Shaping a minibinder against a DUF6527 family protein

Let's begin with a tryptophan. It sits on a strand of our target, a DUF6527 family protein from Cytophagales, offering a broad ring to pack against and a nitrogen that can donate a hydrogen bond. Every structure and binding effect here is computed, and none is measured.

Here is the target: MKRLRQWWNRWLVFTGQRLPSYSYQYVSDFPDARQVHTVYLLGKPGREWLVGFLCPCNCGQFIELSLLPTTKPRWKLAVHANEDTVSLRPSVWRTVGCRSHFFLTNGLIKWC

And here is the starting binder, with 73 residues: MKKKKLKKFKKNFKKAQKAFQNYFNKNKGVRQKGAVYTGFSFDDFIKELRKLLGPKTTRKEAIELFQEAYDEQ

This is the structural model for those sequences.
């Protein structure tokens, strides 16, 4: 049923009835061809250490964030497996490039 | 074999984390509320890991060893 639910959600986004949301994939390495609205996770469930995703502003920049507790800055990841989405805290604020500033909450971008 | 390699890597794990932090800090002077994105590159981190592990270490092996050492923390 997950495939049918995913197809239905994509149909709703296509028709404009639902905002696109970020899903996630656990990967052993970041792929060369990266999908929009997808958060790539390095690590194991409960022990993720790096996330990557295309910037929501569509500038083409691949954002890479540390989850390692010993680094600064570092982000905290929440995986919402039942909704196939993720959240990141705190906000992501790019001080170069497109200068985007946003939260990713329950798969949705909240601009600051 | 794998036990010896993992033990050697655990000695280097703190150095790998420092290398990650140092690379992340090279865009110093950026001051923001909330976490600051500074253009971290995973490829550069892997290059530093391979220096610590030896130049014959593949990208896949470096990632696997980092993950295993992190899992044991």
């Amino acid at each position: 049923m997950k495939r049918l639910r995913q197809w239905w959600n994509r149909w709703l986004v296509f028709t404009g009835q639902r905002l696109p949301s970020y899903s996630y994939q656990y990967v052993s390495d970041f792929p060369d061809a990266r999908q929009v609205h997808t958060v790539y996770l390095l690590g194991k469930p409960g022990r993720e250490w790096l996330v990557g995703f295309l910037c929501p502003c569509n500038c083409g920049q691949f954002i890479e964030l540390s989850l390692l507790p010993t680094t600064k800055p570092r982000w905290k990841l929440a995986v919402h497996a039942n909704e196939d989405t993720v959240s990141l805290r705190p906000s992501v604020w790019r001080t170069v490039g497109c200068r985007s500033h946003f939260f990713l909450t329950n798969g949705l971008i909240k601009w600051c | 074999m794998k036990k010896k390699k993992l033990k050697k890597f655990k000695k280097n794990f703190k150095k790998a984390q420092k290398a990650f932090q140092n690379y992340f800090n090279k865009n110093k002077g950026v001051r923001q509320k909330g976490a600051v994105y500074t253009g971290f590159s995973f490829d550069d981190f892997i290059k530093e890991l391979r220096k610590l592990l030896g130049p014959k270490t593949t990208r896949k092996e470096a990632i696997e060893l980092f993950q295993e050492a992190y899992d044991e923390q």

That tryptophan is the target's Trp49. The binder has three helices, with a long loop between the first two. Each design modifies the best one so far, which we'll call the parent. Swapped residues always belong to the binder, and the residues they touch to the target.

We start on the third helix, swapping tyrosine 70 to leucine. The tyrosine lies against the target's Arg47, Trp49 and Leu68, and its backbone hydrogen-bonds to Arg47. The swap is predicted to be binding-neutral, so we keep the parent. Leucine gives up Arg47 but still covers Trp49 and Leu68, which suggests that the Arg47 contact is dispensable here.

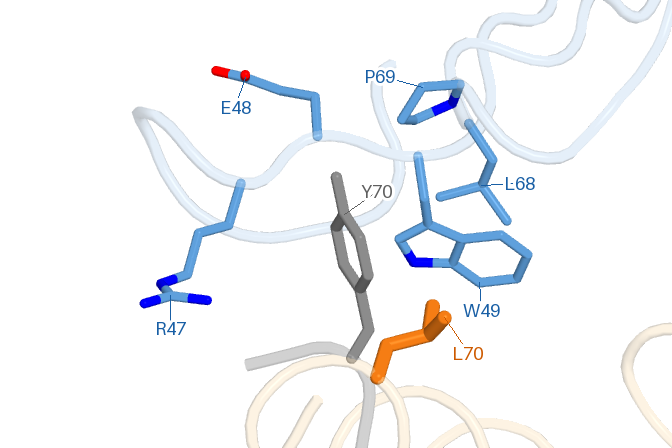
Tyrosine 70 to leucine, with the old side chain gray, the new one orange, and target residues including Arg47, Trp49 and Leu68 blue. Here and below, any dashes link polar atoms that lie close in one sampled model; only those that persist from model to model count as bonds in the text.

On the same helix, take isoleucine 63 to valine. The isoleucine rests against the target's Asp29. This swap is computed to be unfavorable for binding. Valine, one carbon smaller, only grazes Ser28 and Trp49, so it probably falls short of filling the space.

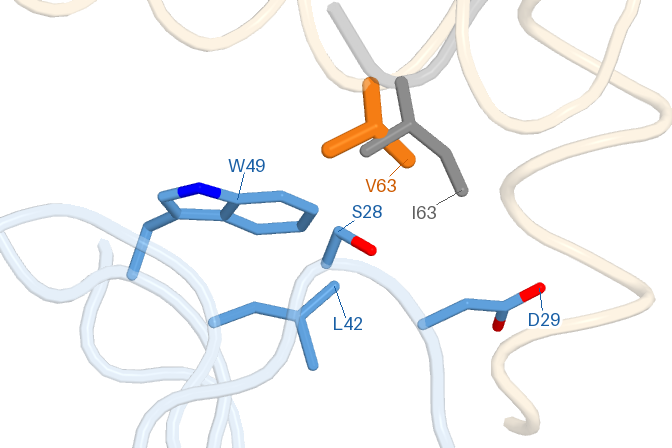
Isoleucine 63 to valine, beside target Ser28, Asp29, Leu42 and Trp49.

Consider arginine 59 to glutamine, also on the third helix, where arginine lies against the target's Asp29 and forms a salt bridge with it. Relative to the parent, predicted affinity is sharply lowered. The binder can no longer be placed reliably, so we have no new contacts to inspect, but the charge pair may well be an anchor.

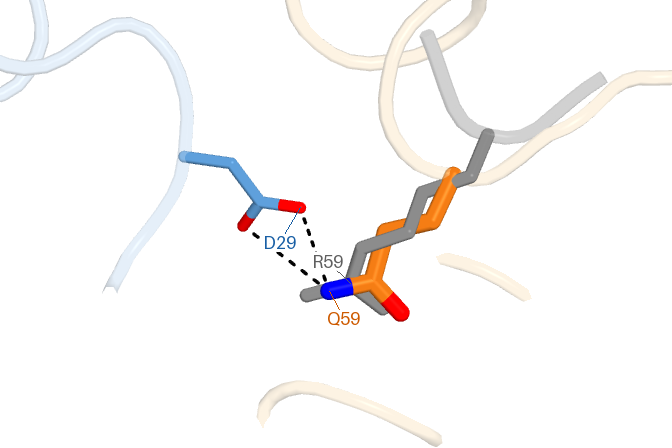
Arginine 59 to glutamine, with target Asp29.

Now we pair phenylalanine 66 to arginine with tyrosine 70 to phenylalanine. Both original rings cover the target's Trp49 and Leu68, and the tyrosine also meets Arg47. This design is modelled as strongly affinity-lowering. No dependable bound structure emerges. Putting a charge into a hydrophobic patch is the likely trouble, although we can't separate the swaps.

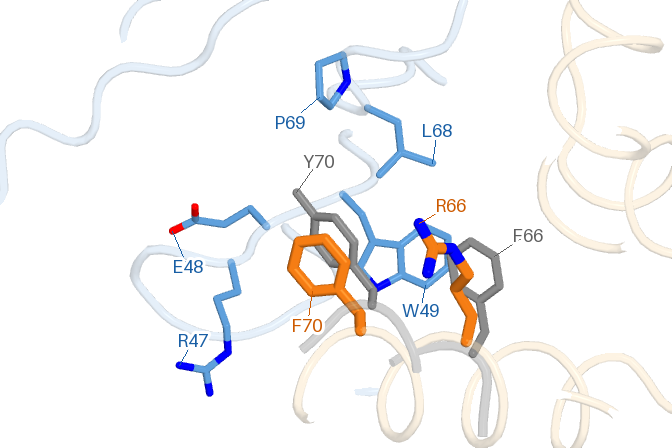
Phenylalanine 66 to arginine and tyrosine 70 to phenylalanine, near target Arg47, Trp49 and Leu68.

Back at the residue resting on the target's Asp29, we try isoleucine 63 to tyrosine. This is a predicted loss for binding. The ring reaches Ser28, Leu42, Gly43 and Trp49, but the binder's Arg59 loses its packing against Asp29, and its Tyr70 loses the hydrogen bond to Arg47. The added bulk seems to unsettle its neighbors.

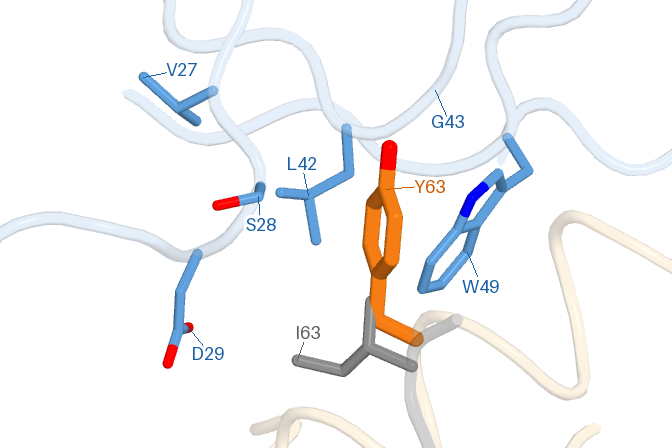
Isoleucine 63 to tyrosine, among target Ser28, Asp29, Leu42, Gly43 and Trp49.

Next comes arginine 59 to histidine, at the salt bridge with the target's Asp29. The swap is predicted to be unfavorable for binding. Histidine makes a hydrogen bond to Asp29, but being shorter and mostly uncharged, it is probably only a partial substitute.

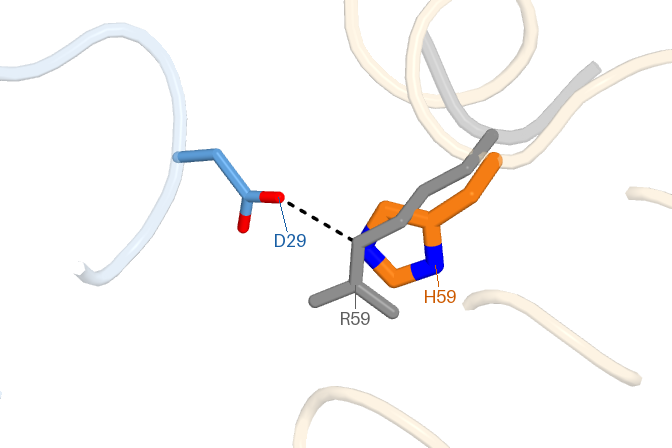
Arginine 59 to histidine, with target Asp29.

Moving to the long loop, consider valine 30 to serine. The valine just brushes the target's Thr95. Computed affinity is neither clearly raised nor lowered. Serine finds no lasting partner, and there was apparently little to lose.

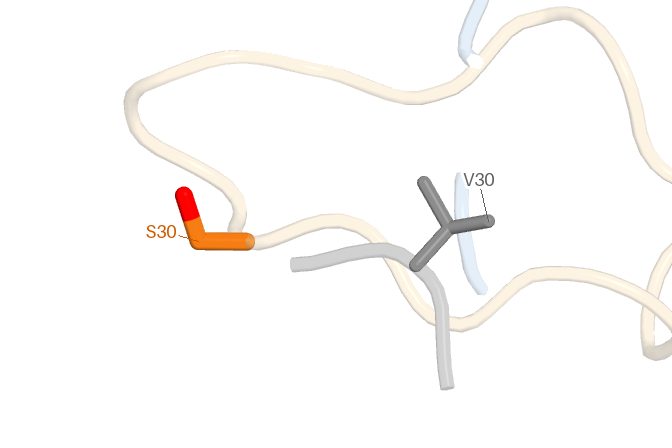
Valine 30 to serine, with the old binder overlaid on the new pose and no target residue near enough to draw.

We stay in the loop for valine 30 to alanine with serine 41 to glycine. The original residues skim the target's Thr95 and Glu64, respectively. This design is modelled as affinity-preserving. Alanine makes no persistent contact, while glycine still skims Glu64, so neither original side chain seems to contribute much.

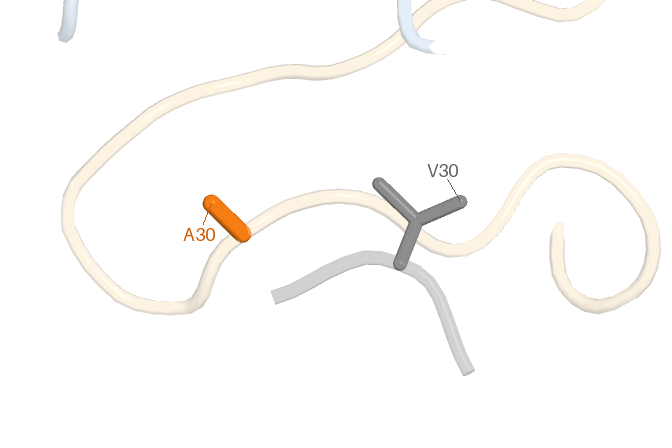
Valine 30 to alanine, with the old binder superimposed on the new pose and no target residue in drawing range.

Now take phenylalanine 40 to asparagine, replacing a loop ring that sits against the target's Leu50 and Glu64. The prediction is binding-neutral. Asparagine hardly reaches Glu64, but the binder's Gly29 gains a backbone hydrogen bond with the target's Thr95, and the binder's Arg31 settles against Trp93 and Thr95. Those loop contacts may offset the missing ring.

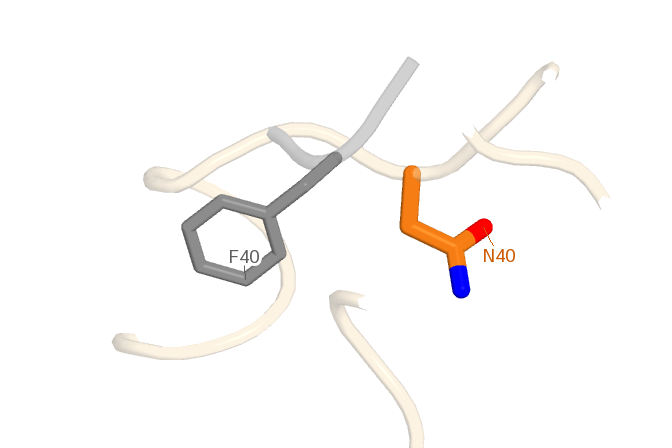
Phenylalanine 40 to asparagine, with the old binder overlaid on the new pose and no target residue close enough to show.

On the first helix, we swap phenylalanine 24 to leucine. The ring leans on the target's Pro73. This is computed to be unfavorable for binding. Leucine meets Thr71 instead, and the binder's Ala35 gains a backbone hydrogen bond with the target's Trp93. These contacts don't readily explain the loss.

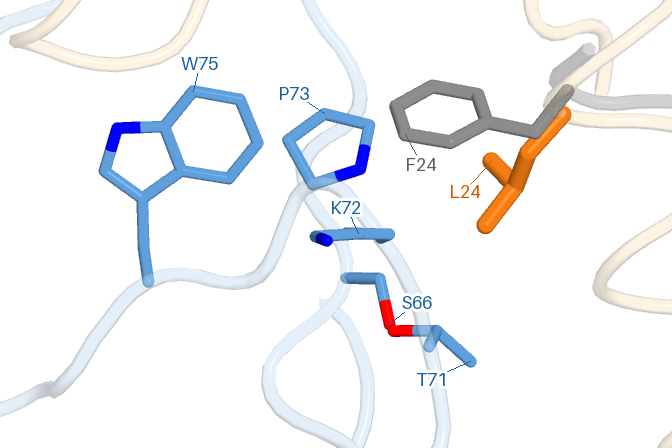
Phenylalanine 24 to leucine, near target Thr71, Lys72 and Pro73.

Consider glutamine 67 to leucine, on the third helix. The glutamine fits against the target's Gly43 and hydrogen-bonds to Trp49. Predicted affinity drops relative to the parent. Leucine touches Trp49 but cannot make that bond, and the binder's Phe66 comes off the target's Leu68. This side of the tryptophan appears to prefer a polar partner.

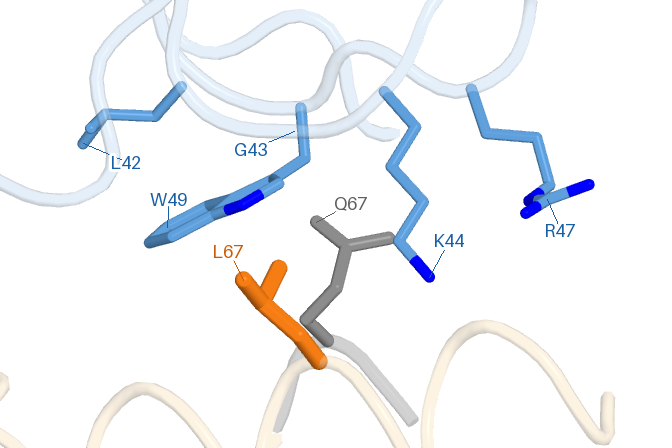
Glutamine 67 to leucine, beside target Gly43, Lys44 and Trp49.

The next design combines phenylalanine 24 to isoleucine with valine 36 to glycine. The ring contacts the target's Pro73, while the loop valine grazes Pro73, Trp75, Trp93 and Thr95. The pair is modelled as affinity-preserving. Isoleucine meets Ser66, glycine has no stable contact, and the binder's Tyr23 now lies against the target's Leu50 and Glu64. That packing may compensate, and touching Pro73 seems not to be essential.

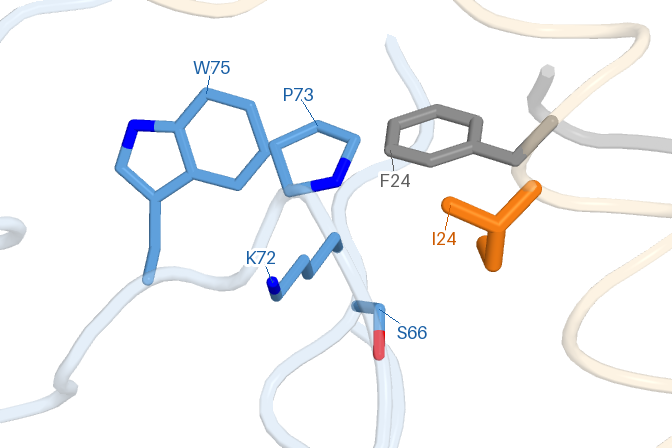
Phenylalanine 24 to isoleucine, near target Ser66, Lys72, Pro73 and Trp75.

Now we take tyrosine 37 to proline with tyrosine 70 to histidine. In the loop, Tyr37 contacts the target's Ile63, Glu64, Leu65 and Arg94, and shares a backbone hydrogen bond with Trp93. The binder's Tyr70 covers Arg47, Trp49 and Leu68. Together, the swaps are a predicted loss for binding. The binder shifts, proline holds on to nothing, and histidine keeps only Leu68. Fresh packing by the binder's Tyr23 and Gln67 apparently can't make up the difference, and either swap could be responsible.

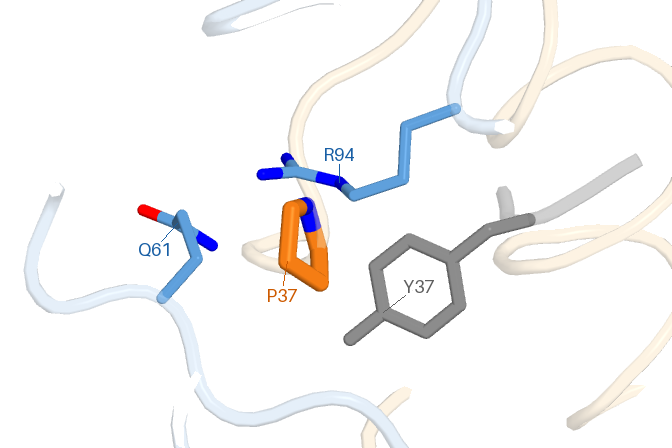
Tyrosine 37 to proline, near target Gln61 and Arg94, with the old binder overlaid on the new pose.

Still working from the starting binder, we combine lysine 14 to proline with phenylalanine 40 to lysine. Lys14, on the first helix, has no regular target partner, while Phe40 sits against the target's Leu50 and Glu64. The pair is predicted to be favorable for binding, and becomes our parent. Proline stays off the target and the new lysine only brushes Glu64. Elsewhere, though, the binder's Tyr23 gains Leu50, and its Ile63 and Gln67 both pack against Trp49. The benefit may come from this reseating, but we can't assign it to one swap.

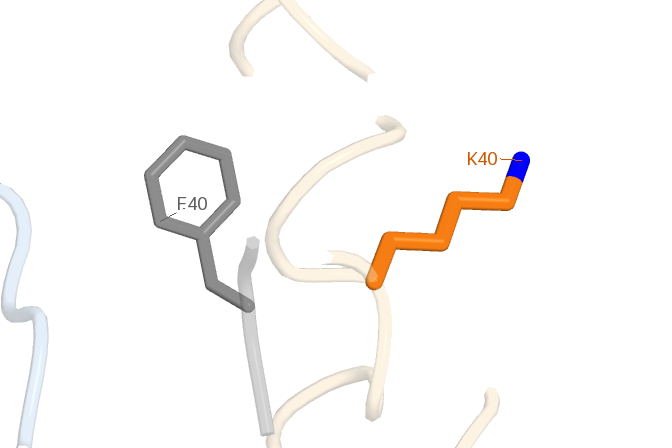
Phenylalanine 40 to lysine, with the old binder superimposed on the new pose and no target residue near enough to draw.

From this parent, consider phenylalanine 24 to leucine with isoleucine 63 to tyrosine. The phenylalanine now rests on the target's Leu65 and Ser66, and the isoleucine on Asp29 and Trp49. Computed affinity is greatly lowered, and there is no trustworthy complex to examine. Each swap was unfavorable alone in the earlier parent, so their costs plausibly add up.

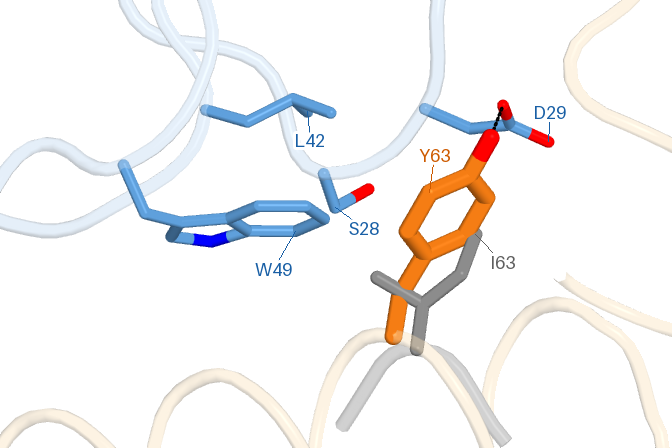
Isoleucine 63 to tyrosine, beside target Ser28, Asp29, Leu42 and Trp49.

Next we pair phenylalanine 20 to lysine with arginine 59 to lysine. From the first helix, the ring spans the target's Trp49, Leu50, Ser66, Leu68 and Thr71, while the arginine bridges to Asp29. This design is modelled as strongly affinity-lowering, and the binder's placement becomes uncertain. Lysine preserves the charge at 59, so burying a charge at 20 is the natural suspect, though both swaps may contribute.

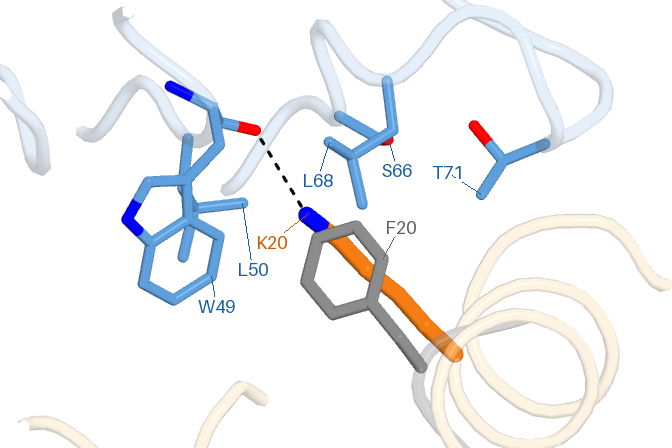
Phenylalanine 20 to lysine, among target Trp49, Leu50, Ser66, Leu68 and Thr71.

Now take glutamine 21 to phenylalanine with lysine 40 to isoleucine. The glutamine, on the first helix, touches the target's Thr71 and hydrogen-bonds to the backbone of Lys72, while the lysine skims Glu64. This is a predicted loss for binding. Phenylalanine keeps Thr71 without the hydrogen bond, isoleucine still skims Glu64, and the binder's Ile63 and Gln67 lose their packing against Trp49. Either loss could matter, and the swaps can't be told apart.

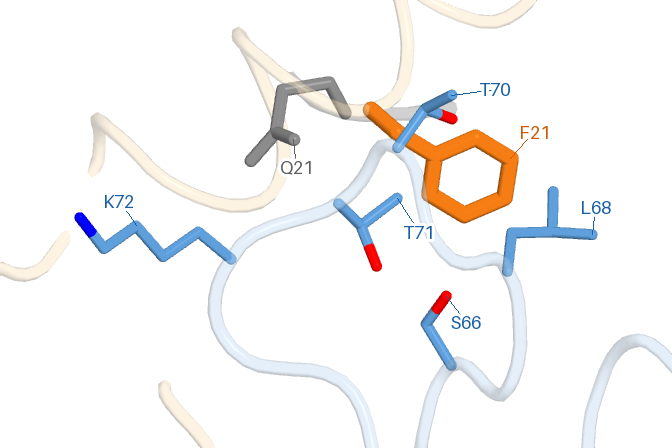
Glutamine 21 to phenylalanine, near target Thr70, Thr71 and Lys72.

In the loop, we swap glutamine 32 to methionine. The glutamine hydrogen-bonds to the backbone of the target's Arg74 and lies against Trp75 and Pro90. The swap is computed to be neutral for binding, so the parent stays. Methionine keeps none of these contacts, suggesting that they add little.

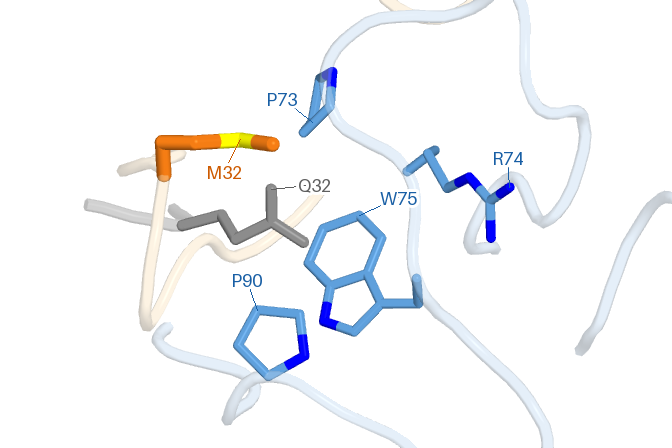
Glutamine 32 to methionine, near target Pro73, Arg74, Trp75 and Pro90.

Consider threonine 38 to glutamate, at a loop position with no lasting target contact. Relative to the parent, predicted affinity is raised, and we keep the swap. Glutamate forms a salt bridge with the target's Arg94 and rests against Val96. The binder's Gly34 gains a backbone hydrogen bond with Trp93, its Ala35 packs against that same residue, and its Phe24 reaches Leu50. The new charge pair probably helps hold the loop against the target.

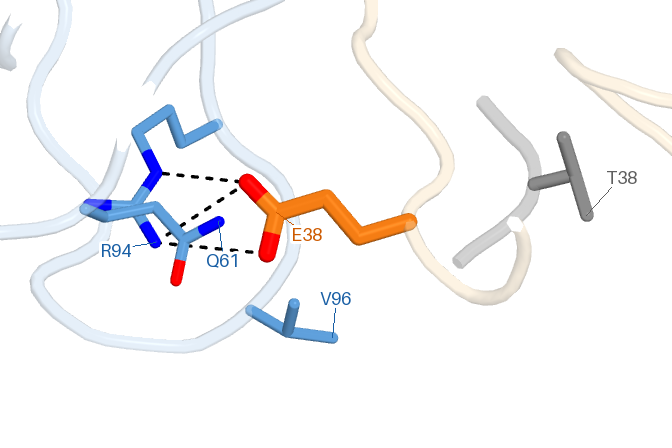
Threonine 38 to glutamate, with target Gln61, Arg94 and Val96.

That gives us the best design overall, carrying lysine 14 to proline, threonine 38 to glutamate and phenylalanine 40 to lysine. It is predicted to bind far better than the start, with a confidently modelled interface.

Here is its sequence: MKKKKLKKFKKNFPKAQKAFQNYFNKNKGVRQKGAVYEGKSFDDFIKELRKLLGPKTTRKEAIELFQEAYDEQ

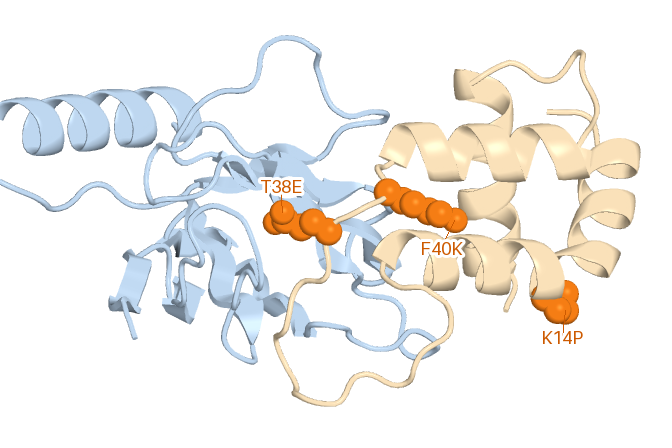
The whole final complex, with the target pale blue, the binder pale orange, and side chains that differ from the start as orange spheres.

So what does this target want? The predictions favor hydrophobic cover over its Trp49, Leu50 and Leu68, supplied by the binder's Phe20, Tyr23, Phe24, Phe42, Phe66 and Tyr70, with leucine also tolerated at 70. At binder position 63, they favor isoleucine over both smaller valine and bulkier tyrosine.

Around that core, they favor matched polar partners: arginine at 59 for the target's Asp29, glutamine at 67 for its Trp49, and glutamate at 38 for its Arg94, with the binder's loop bonding backbone to backbone along the target's Trp93 and Thr95. The binder's Gln21 also bonds to the target's Lys72, and its Asp71 to Lys44 and Arg47, though neither is tested alone. Binder positions 30, 32, 40 and 41 look more forgiving.

The predictions counsel against weakening the salt bridge at 59 or removing the hydrogen bond at 67. With the caution due to paired swaps, they also disfavor proline at 37, and positive charges in place of the rings at 20 and 66.